Target: ABC-type transport auxiliary lipoprotein component domain-containing protein, possibly one domain of it: MMKFLSPLFLAALVACTSAPANRLEFSPVSSELRIRALVGSVMVRTVSLPTYAASEEVAVEISPGVIGTSADILWADDPERAVTLSMTQQLDEILNATVGPEPWPFVGLPDVAVDVRVTQMLAGTDGSFRLSGQYFVGGDGISFRNSSHSFDIVEPLSGEGSQAIANAKARAVLRLSEDIARRLGR

Starting nanobody, numbered, like the target, sequentially along the chain shown: QVQLQESGGGLVQAGGSLRLSCAKSGRSSSLYAMGWFRQAPGKEREFVAAITTLLDLTNYADSVKGRFTILRDKGMNTAYLQMNSLEPEDTAVYYCAAKRYGPLSGDEYDFWGQGTQVTVSS

Predicted starting complex, target first:
């Protein structure tokens, strides 16, 4: 049967699937920030995103309180995984500590965990990308005090198309990582 | 400044098709949306269609849904309005518009073209 596949039969196989979606990469950006950590190790828990930002469909605000998505443009990776790993890499680059994602990849326990809970992560009609929510830093309560912090990060959308969203998201996530790093070091 | 130039208007028979183009020129492409409006003689300007520059999400006036399609060519900074199944009631001057910010619908657009005439004969 496979020996009978013509170019036309191969085109028919493609026609039996959904139209290919473009996949948009979320590429982490590096920080120039370098900070002496107050702890030896940091675990980044899986970042919690609102449903529209955790979905593979890329989202934008189309009117106040109304979000539009396109089936033609999808995130290349699970957004919660991608953000978690980006922040892990950024904190590892900024801090002179061992930084790893949840689940903890080393023997023993991390000194602290960082738990990020995002309430907004969206390109708005005002020409900005907003990343807001709370994060929590916690450990054994002896070596490092538990704390919670609100954040509200706004990045301009530069250019057009889905790449402008990805670029602004990458910058916003970097700024959040830098804020967290300042809490974890001096 | 952003400048918009329409083209592709003309005379067409009822049931026919026409494709309008809107070329954007000027400074950088920091627009949120491009759209089409129309104004028939003696009537108020009305919304026809719009498209976002971020995800190419579209919105259409009820009177044109299913007949008109708005598209963009990102490489040429051009928006198109494909008009099919044209009716005499579609006769109007068609304006291209663009906005930096704000909702996709509505008529509060920042930049406007000079318009191109579309005439649909019975």
């Amino acid at each position: 049967m496979m020996k009978f596949l013509s170019p036309l039969f191969l085109a028919a196989l493609v026609a039996c699937t959904s139209a290919p979606a473009n996949r948009l990469e979320f590429s982490p950006v590096s920080s120039e920030l370098r900070i002496r950590a107050l702890v030896g190790s940091v675990m980044v828990r899986t970042v919690s995103l609102p449903t529209y930002a955790a979905s593979e469909e890329v989202a934008v605000e189309i009117s106040p309180g109304v979000i539009g998505t396109s089936a033609d443009i999808l995130w290349a990776d699970d957004p919660e995984r991608a953000v978690t790993l980006s922040m892990t890499q950024q904190l590892d680059e900024i801090l002179n500590a061992t930084v790893g994602p949840e689940p903890w990849p080393f023997v023993g326990l991390p000194d602290v965990a960082v738990d990020v809970r995002v309430t907004q992560m969206l390109a708005g009609t005002d020409g900005s990308f907003r990343l807001s929510g709370q994060y929590f830093v916690g450990g054994d309560g002896i070596s490092f005090r538990n704390s919670s912090h609100s954040f509200d990060i706004v990045e301009p959308l530069s250019g057009e198309g889905s790449q402008a969203i990805a670029n602004a998201k990458a910058r916003a996530v970097l700024r959040l990582s830098e804020d967290i790093a300042r809490r974890l070091g001096r | 400044q952003v400048q918009l130039q329409e083209s592709g208007g003309g005379l067409v028979q009822a049931g026919g098709s026409l494709r309008l183009s809107c070329a954007k020129s000027g400074r950088s492409s920091s627009l949120y949306a491009m759209g089409w409006f129309r104004q028939a003689p003696g009537k108020e300007r009305e919304f026809v269609a719009a498209i976002t520059t971020l995800l190419d999400l579209t919105n259409y006036a009820d009177s044109v849904k299913g007949r008109f399609t708005i598209l963009r060519d990102k490489g040429m900074n051009t928006a198109y309005l494909q008009m099919n199944s044209l009716e005499p009631e579609d006769t109007a001057v068609y304006y291209c518009a663009a906005k930096r910010y704000g909702p996709l619908s509505g008529d509060e657009y920042d930049f406007w073209g000079q318009g191109t005439q579309v005439t649909v004969s019975s």

Everything said here about structure and binding is inferred by computation; none of it has been observed in an experiment.

### Step 1: S29Y

S29Y changes a small polar residue in the nanobody's CDR1 to a large aromatic one. Ser29 has no steady contact with the target in the starting model.

Predicted binding is unchanged, so the start remains the incumbent. Tyr29 finds no lasting partner either. The likely reason is simple: a side chain that stays off the target has little to give or take, whatever its size.

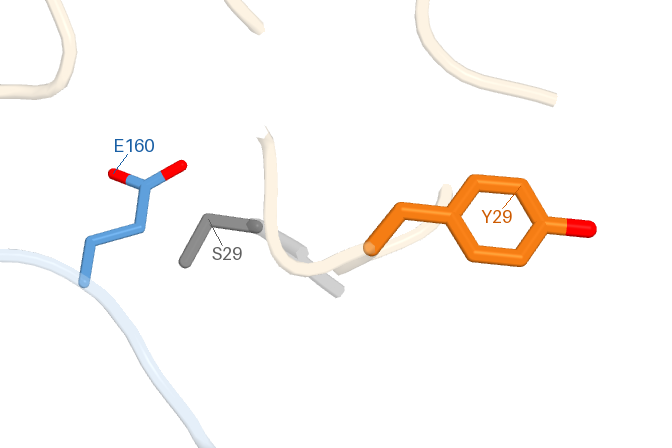
S29Y in close-up, with the old side chain in gray, the new one in orange and the target's Glu160 in blue. Throughout, dashed lines are the polar contacts of just the one model drawn; the text follows the consensus of the predictions, so the two can differ.

### Step 2: L57I/Y101R

This step pairs a mutation in CDR2 with one in CDR3. In the incumbent, Leu57 rests against Gly68, Thr69 and Ser70, at the end of a target strand and the start of a loop. Tyr101 lies over the target loop at Asp126 and Gly127.

Computed binding goes up, and the double mutant becomes the incumbent. Ile57 keeps Gly68 and Thr69, gives up Ser70 and reaches Ile62. Arg101 stays beside Asp126 and its side chain hydrogen-bonds to that residue's backbone. Leu55, itself unchanged, also picks up Ser162. The new greasy contact between Ile57 and Ile62 may help, but with two mutations made together, this step can't say which one matters.

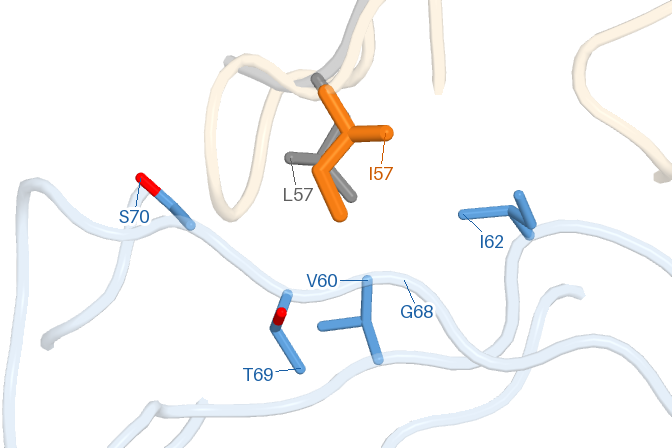
L57I in close-up, with the target's Val60, Ile62, Gly68, Thr69 and Ser70.

### Step 3: L55I

Residue 55 is in the middle of CDR2. Leu55 sits among the target's Val58, Ala59, Val60, Ser162 and Ile165, touching both a strand region and a helix. L55I keeps the side chain greasy and the same size but moves its branch point closer to the backbone.

The swap is computed to be favorable, and it is carried forward. Ile55 holds on to Val58 and Val60, leaves Ala59, Ser162 and Ile165, and turns up against Thr69 and Ile73. The neighboring Thr53 loses its contact with the target's Glu160. Since the two side chains are equally greasy, the gain probably comes from shape, with the isoleucine better suited to the strand surface.

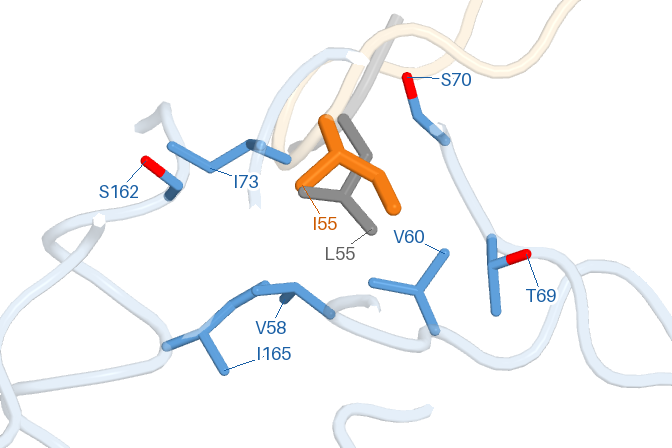
L55I in close-up, among target residues including Val58, Val60, Thr69, Ile73 and Ile165.

### Step 4: L31H

Leu31 is in CDR1, next to Tyr32, and makes no steady contact with the target. L31H replaces a greasy side chain with a polar aromatic one.

Predicted affinity falls sharply, and the incumbent stays. His31 has no steady contact either, so the contacts don't explain the size of the drop. An effect on the shape of the loop is possible, but nothing here shows it.

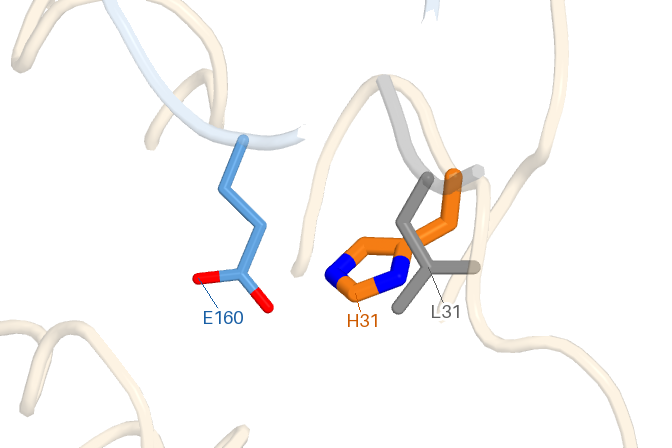
L31H in close-up, with the target's Glu160.

### Step 5: S29N/Y32W

Both mutations are in CDR1. Ser29 is still free of the target. Tyr32 lies against Thr125, and its side chain hydrogen-bonds to the backbone of the target's Glu61.

Together they are computed to be unfavorable, and the incumbent is kept. Trp32 touches more residues than Tyr32 did (Val60, Glu61, Gly124 and Thr125), and Asn29 now meets Glu160. However, the hydrogen bond to Glu61 is gone, and so is the one from Arg101 to Asp126. A plausible reading is that the wider aromatic surface doesn't repay the lost polar contacts, though the pair leaves each mutation's share unknown.

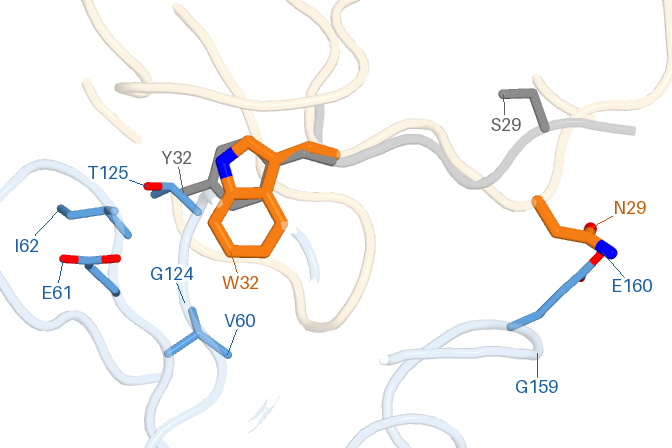
Y32W and S29N in close-up, with target residues including Val60, Glu61, Thr125 and Glu160.

### Step 6: T53H/L54H

Here two neighbors in CDR2 both become histidine. Thr53 has only a marginal side-chain contact, with Gly161. Leu54 reaches the target's Val60 and Ile165, and its backbone pairs with that of Ser162 through hydrogen bonding.

Predicted binding is reduced, so the incumbent holds. His53 gains a hydrogen bond to Glu160. His54 keeps Ile165 and the backbone pairing, adds Leu157 and Gly161, and loses Val60, while Ile55 loses Thr69. One possible cause is that a polar ring at 54 is a poor match for greasy neighbors such as Ile165. Since the two histidines came together, that remains a guess.

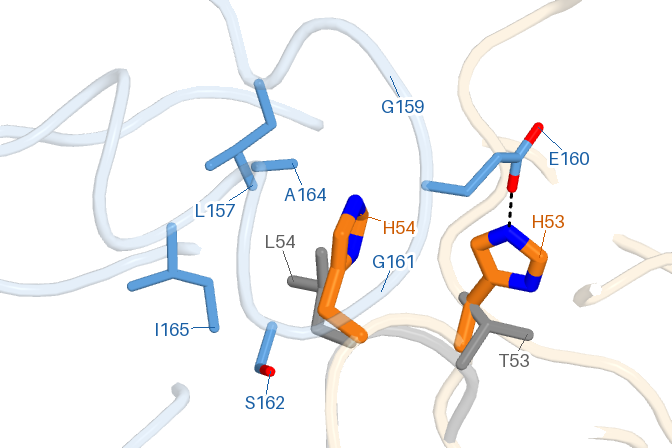
L54H and T53H in close-up, with target residues including Leu157, Glu160, Gly161 and Ile165.

### Step 7: R101Y

R101Y puts the starting residue back at this CDR3 position, now in the improved background. Arg101 lies along Asp126 and hydrogen-bonds to its backbone.

The reversal is predicted to be tolerated, with no real change, and the incumbent stays. Tyr101 loses the hydrogen bond but touches Gly127 as well as Asp126. The two side chains seem to do about equally well here, one through polarity and the other through aromatic surface. This also suggests that Y101R contributed little to the gain in step 2, at least as judged in this later background.

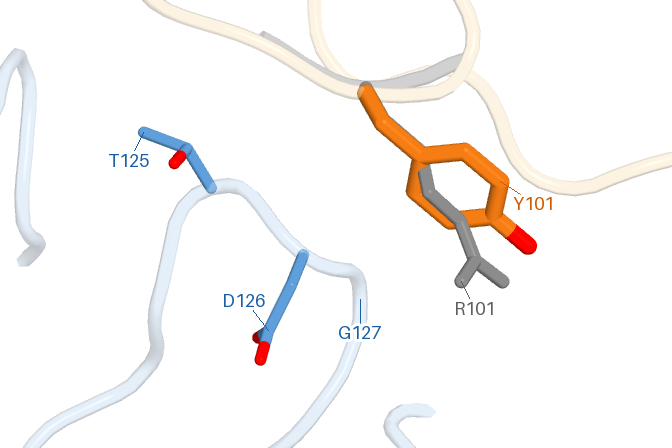
R101Y in close-up, with the target's Thr125, Asp126 and Gly127.

### Step 8: L54V

This time Leu54 is changed alone, to a shorter greasy residue. The leucine touches Val60 and Ile165, with its backbone paired to Ser162.

L54V is predicted to be highly damaging and is dropped. Val54 nevertheless keeps all of those contacts. The only listed shifts are at Ile55, which gains Ser162 and loses Thr69. The contact list therefore doesn't account for so large a fall. The shorter side chain may simply fill the space by the helix less well.

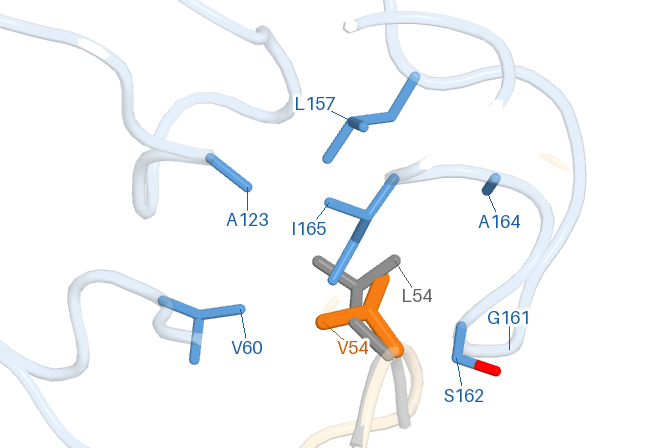
L54V in close-up, with target residues including Val60, Leu157, Ser162, Ala164 and Ile165.

### Step 9: L31H/I57M

L31H returns, this time with I57M in CDR2. Leu31 has no steady target contact, while Ile57 sits against Ile62, Gly68 and Thr69.

Predicted affinity again drops steeply, and the incumbent is unchanged. The model settles on no reliable placement for this variant, so there are no new contacts to interpret. L31H alone already gave a large fall in step 4, which means that this result says little about methionine at 57.

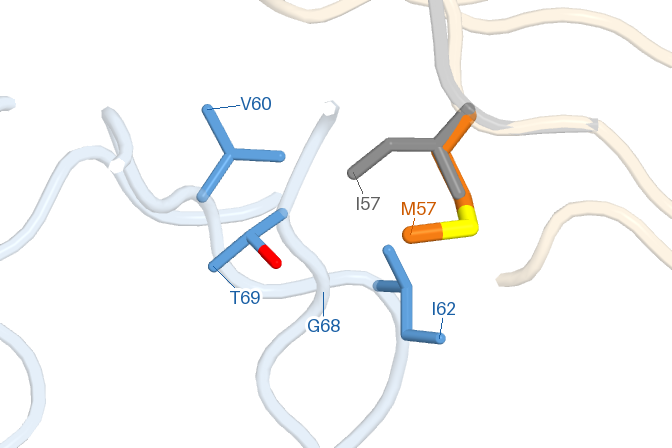
I57M in close-up, with the variant laid onto the earlier design's pose, near the target's Val60, Ile62, Gly68 and Thr69.

### Step 10: I55L/P103S

I55L restores the starting residue in CDR2, and P103S changes a CDR3 proline to a small polar residue. Ile55 is in contact with Val58, Val60, Thr69 and Ile73. Pro103 leans on the target's Ser63.

Computed binding goes down, and the incumbent survives. Leu55 returns to Ala59, Ser162 and Ile165 and leaves Thr69 and Ile73, while Ser103 still touches Ser63. Several polar contacts appear elsewhere: Tyr32 to the backbone of Ile62, Thr53 to Glu160, and a salt bridge from Arg72 to Glu160. They don't rescue the prediction. Losing isoleucine's fit at 55 agrees with step 3, but P103S may share the blame.

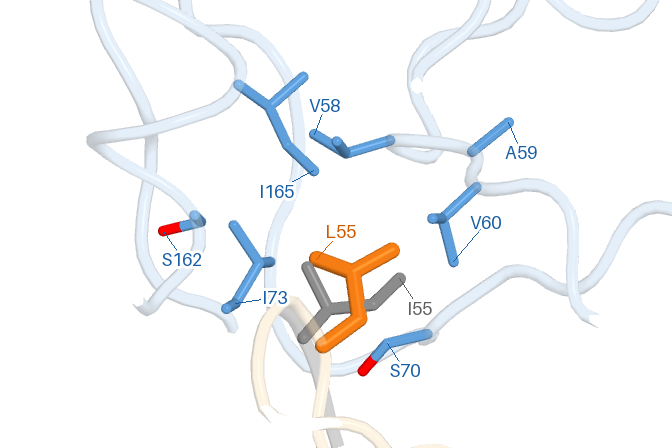
I55L in close-up, among target residues including Val58, Ala59, Ile73, Ser162 and Ile165.

### Step 11: Y32E

Y32E puts an acid in CDR1 where Tyr32 touches Thr125 and hydrogen-bonds to the backbone of Glu61.

Predicted binding is severely reduced, and the mutation is not kept. No dependable placement comes out of the model, so the new contacts are unknown. The likely trouble is charge: a negative side chain replaces an aromatic one right beside the target's own Glu61.

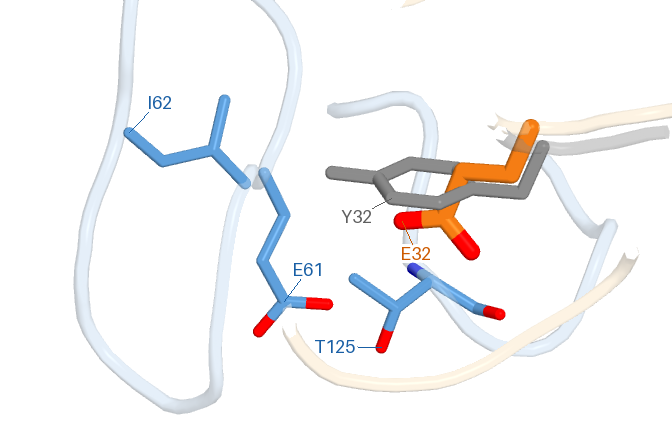
Y32E in close-up, with the target's Glu61, Ile62 and Thr125.

### Step 12: T52N/L54Y

Two more CDR2 positions change. Thr52 has no steady contact. Leu54 touches Val60 and Ile165 and keeps its backbone pairing with Ser162.

The pair is predicted to be advantageous and becomes the incumbent. Tyr54 retains Ile165 and the backbone pairing, leaves Val60, and spreads over Leu157, Glu160, Gly161 and Ala164. Asn52 only grazes Val60. Nearby, Thr53 meets Glu160, Ile55 adds Ser70, and Arg72 forms a salt bridge with Glu160. A large aromatic side chain that covers both loop and helix is the likelier source of the gain, but T52N was not tested separately.

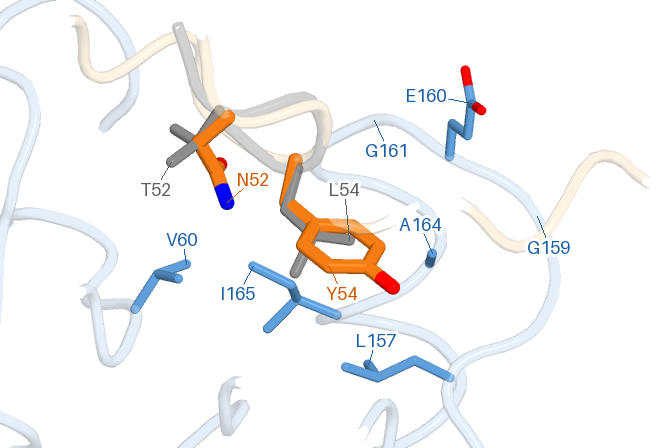
L54Y and T52N in close-up, with target residues including Val60, Leu157, Glu160, Ala164 and Ile165.

### Step 13: I55V/L104Y

I55V trims a greasy side chain in CDR2, and L104Y enlarges one in CDR3. Ile55 now touches Val58, Ala59, Val60, Thr69, Ser70 and Ile73. Leu104 lies on Ile62, and the two residues' backbones are hydrogen-bonded.

Predicted affinity falls a long way, leaving the incumbent in place. Val55 keeps only Val58 and Val60, plus a hydrogen bond from its backbone to Ser70. Tyr104 still touches Ile62 but loses the backbone pairing. Less greasy contact at 55 and the lost pairing at 104 could each contribute, and this step can't separate them.

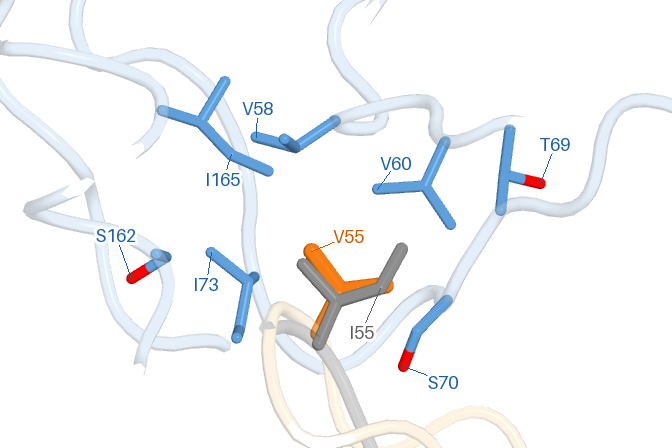
I55V in close-up, among target residues including Val58, Val60, Thr69, Ser70 and Ile73.

### Step 14: L31K/N52V

L31K brings a positive charge into CDR1, and N52V a greasy side chain into CDR2. Leu31 just brushes Glu160, and Asn52 has an equally light contact with Val60.

The combination is computed to be strongly unfavorable and goes no further. Val52 gains real contact with Val60 and Ile62, whereas Lys31 ends up grazing Ser63 rather than Glu160. The whole nanobody is also posed differently on the target, so a residue-by-residue explanation would be unsafe.

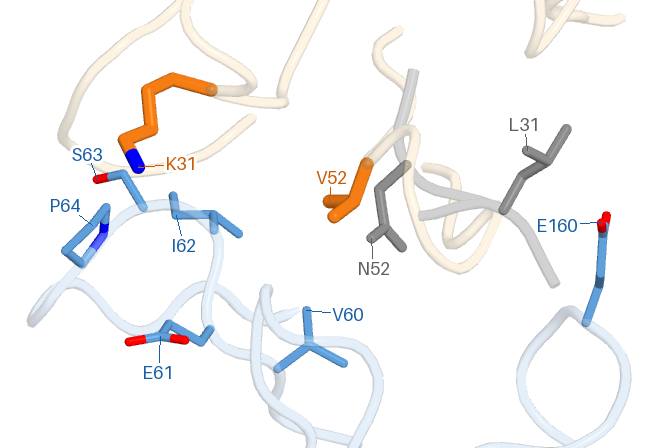
N52V and L31K in close-up, with target residues including Val60, Ile62, Ser63 and Glu160.

### Step 15: Y54G

Y54G removes the whole side chain at 54, where Tyr54 covers Leu157, Glu160, Gly161, Ala164 and Ile165 while its backbone pairs with Ser162.

Computed binding goes down by a wide margin, and the incumbent stands. Gly54 keeps the backbone pairing and nothing more, although the backbone of Leu31 gains a hydrogen bond to Glu160. The inference is that the pairing isn't enough without the tyrosine's broad surface.

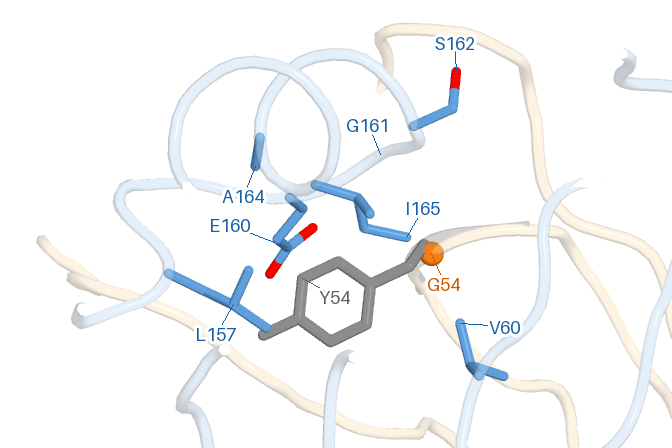
Y54G in close-up, with target residues including Leu157, Glu160, Ser162, Ala164 and Ile165.

### The overall best

The best design is the incumbent from step 12: the start with T52N/L54Y/L55I/L57I/Y101R. Its predicted binding is far better than the start's, and its modelled interface is held with moderate confidence.

Best design: QVQLQESGGGLVQAGGSLRLSCAKSGRSSSLYAMGWFRQAPGKEREFVAAINTYIDITNYADSVKGRFTILRDKGMNTAYLQMNSLEPEDTAVYYCAAKRRGPLSGDEYDFWGQGTQVTVSS

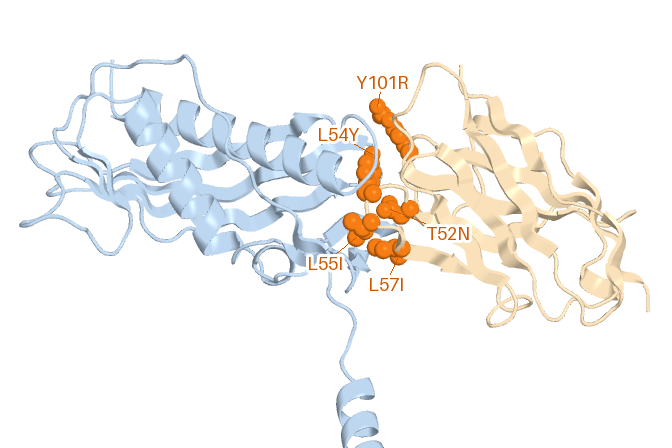
The whole final complex, with the target in pale blue, the nanobody in pale orange and the side chains that differ from the start as orange spheres.

### What this target wants from a binder

The predictions favor a CDR2 that is greasy and well filled. Position 54 wants a large aromatic side chain: tyrosine covers Leu157, Ala164 and Ile165, while valine and glycine are predicted to cost a lot. Histidine there also did worse, though only alongside T53H. Position 55 favors isoleucine over leucine against the strand residues Val58, Val60, Thr69 and Ile73; valine looks poor, but was tried only with L104Y. Isoleucine at 57 suits Ile62, Gly68 and Thr69, with methionine unresolved.

In CDR1, keep Tyr32, which combines aromatic surface with a hydrogen bond to the backbone of Glu61. An acid there is best avoided, and tryptophan did worse in a pair. Leave Leu31 alone too, even though its contacts don't explain why histidine is so costly.

In CDR3, position 101 accepts arginine or tyrosine beside Asp126. The backbone pairings of Gly102 with Thr125 and Leu104 with Ile62 look worth preserving, though neither was tested alone. Finally, the target's Glu160 offers a negative charge that framework Lys24 and Arg72 both meet with salt bridges in the final model, so positive charge near it makes chemical sense.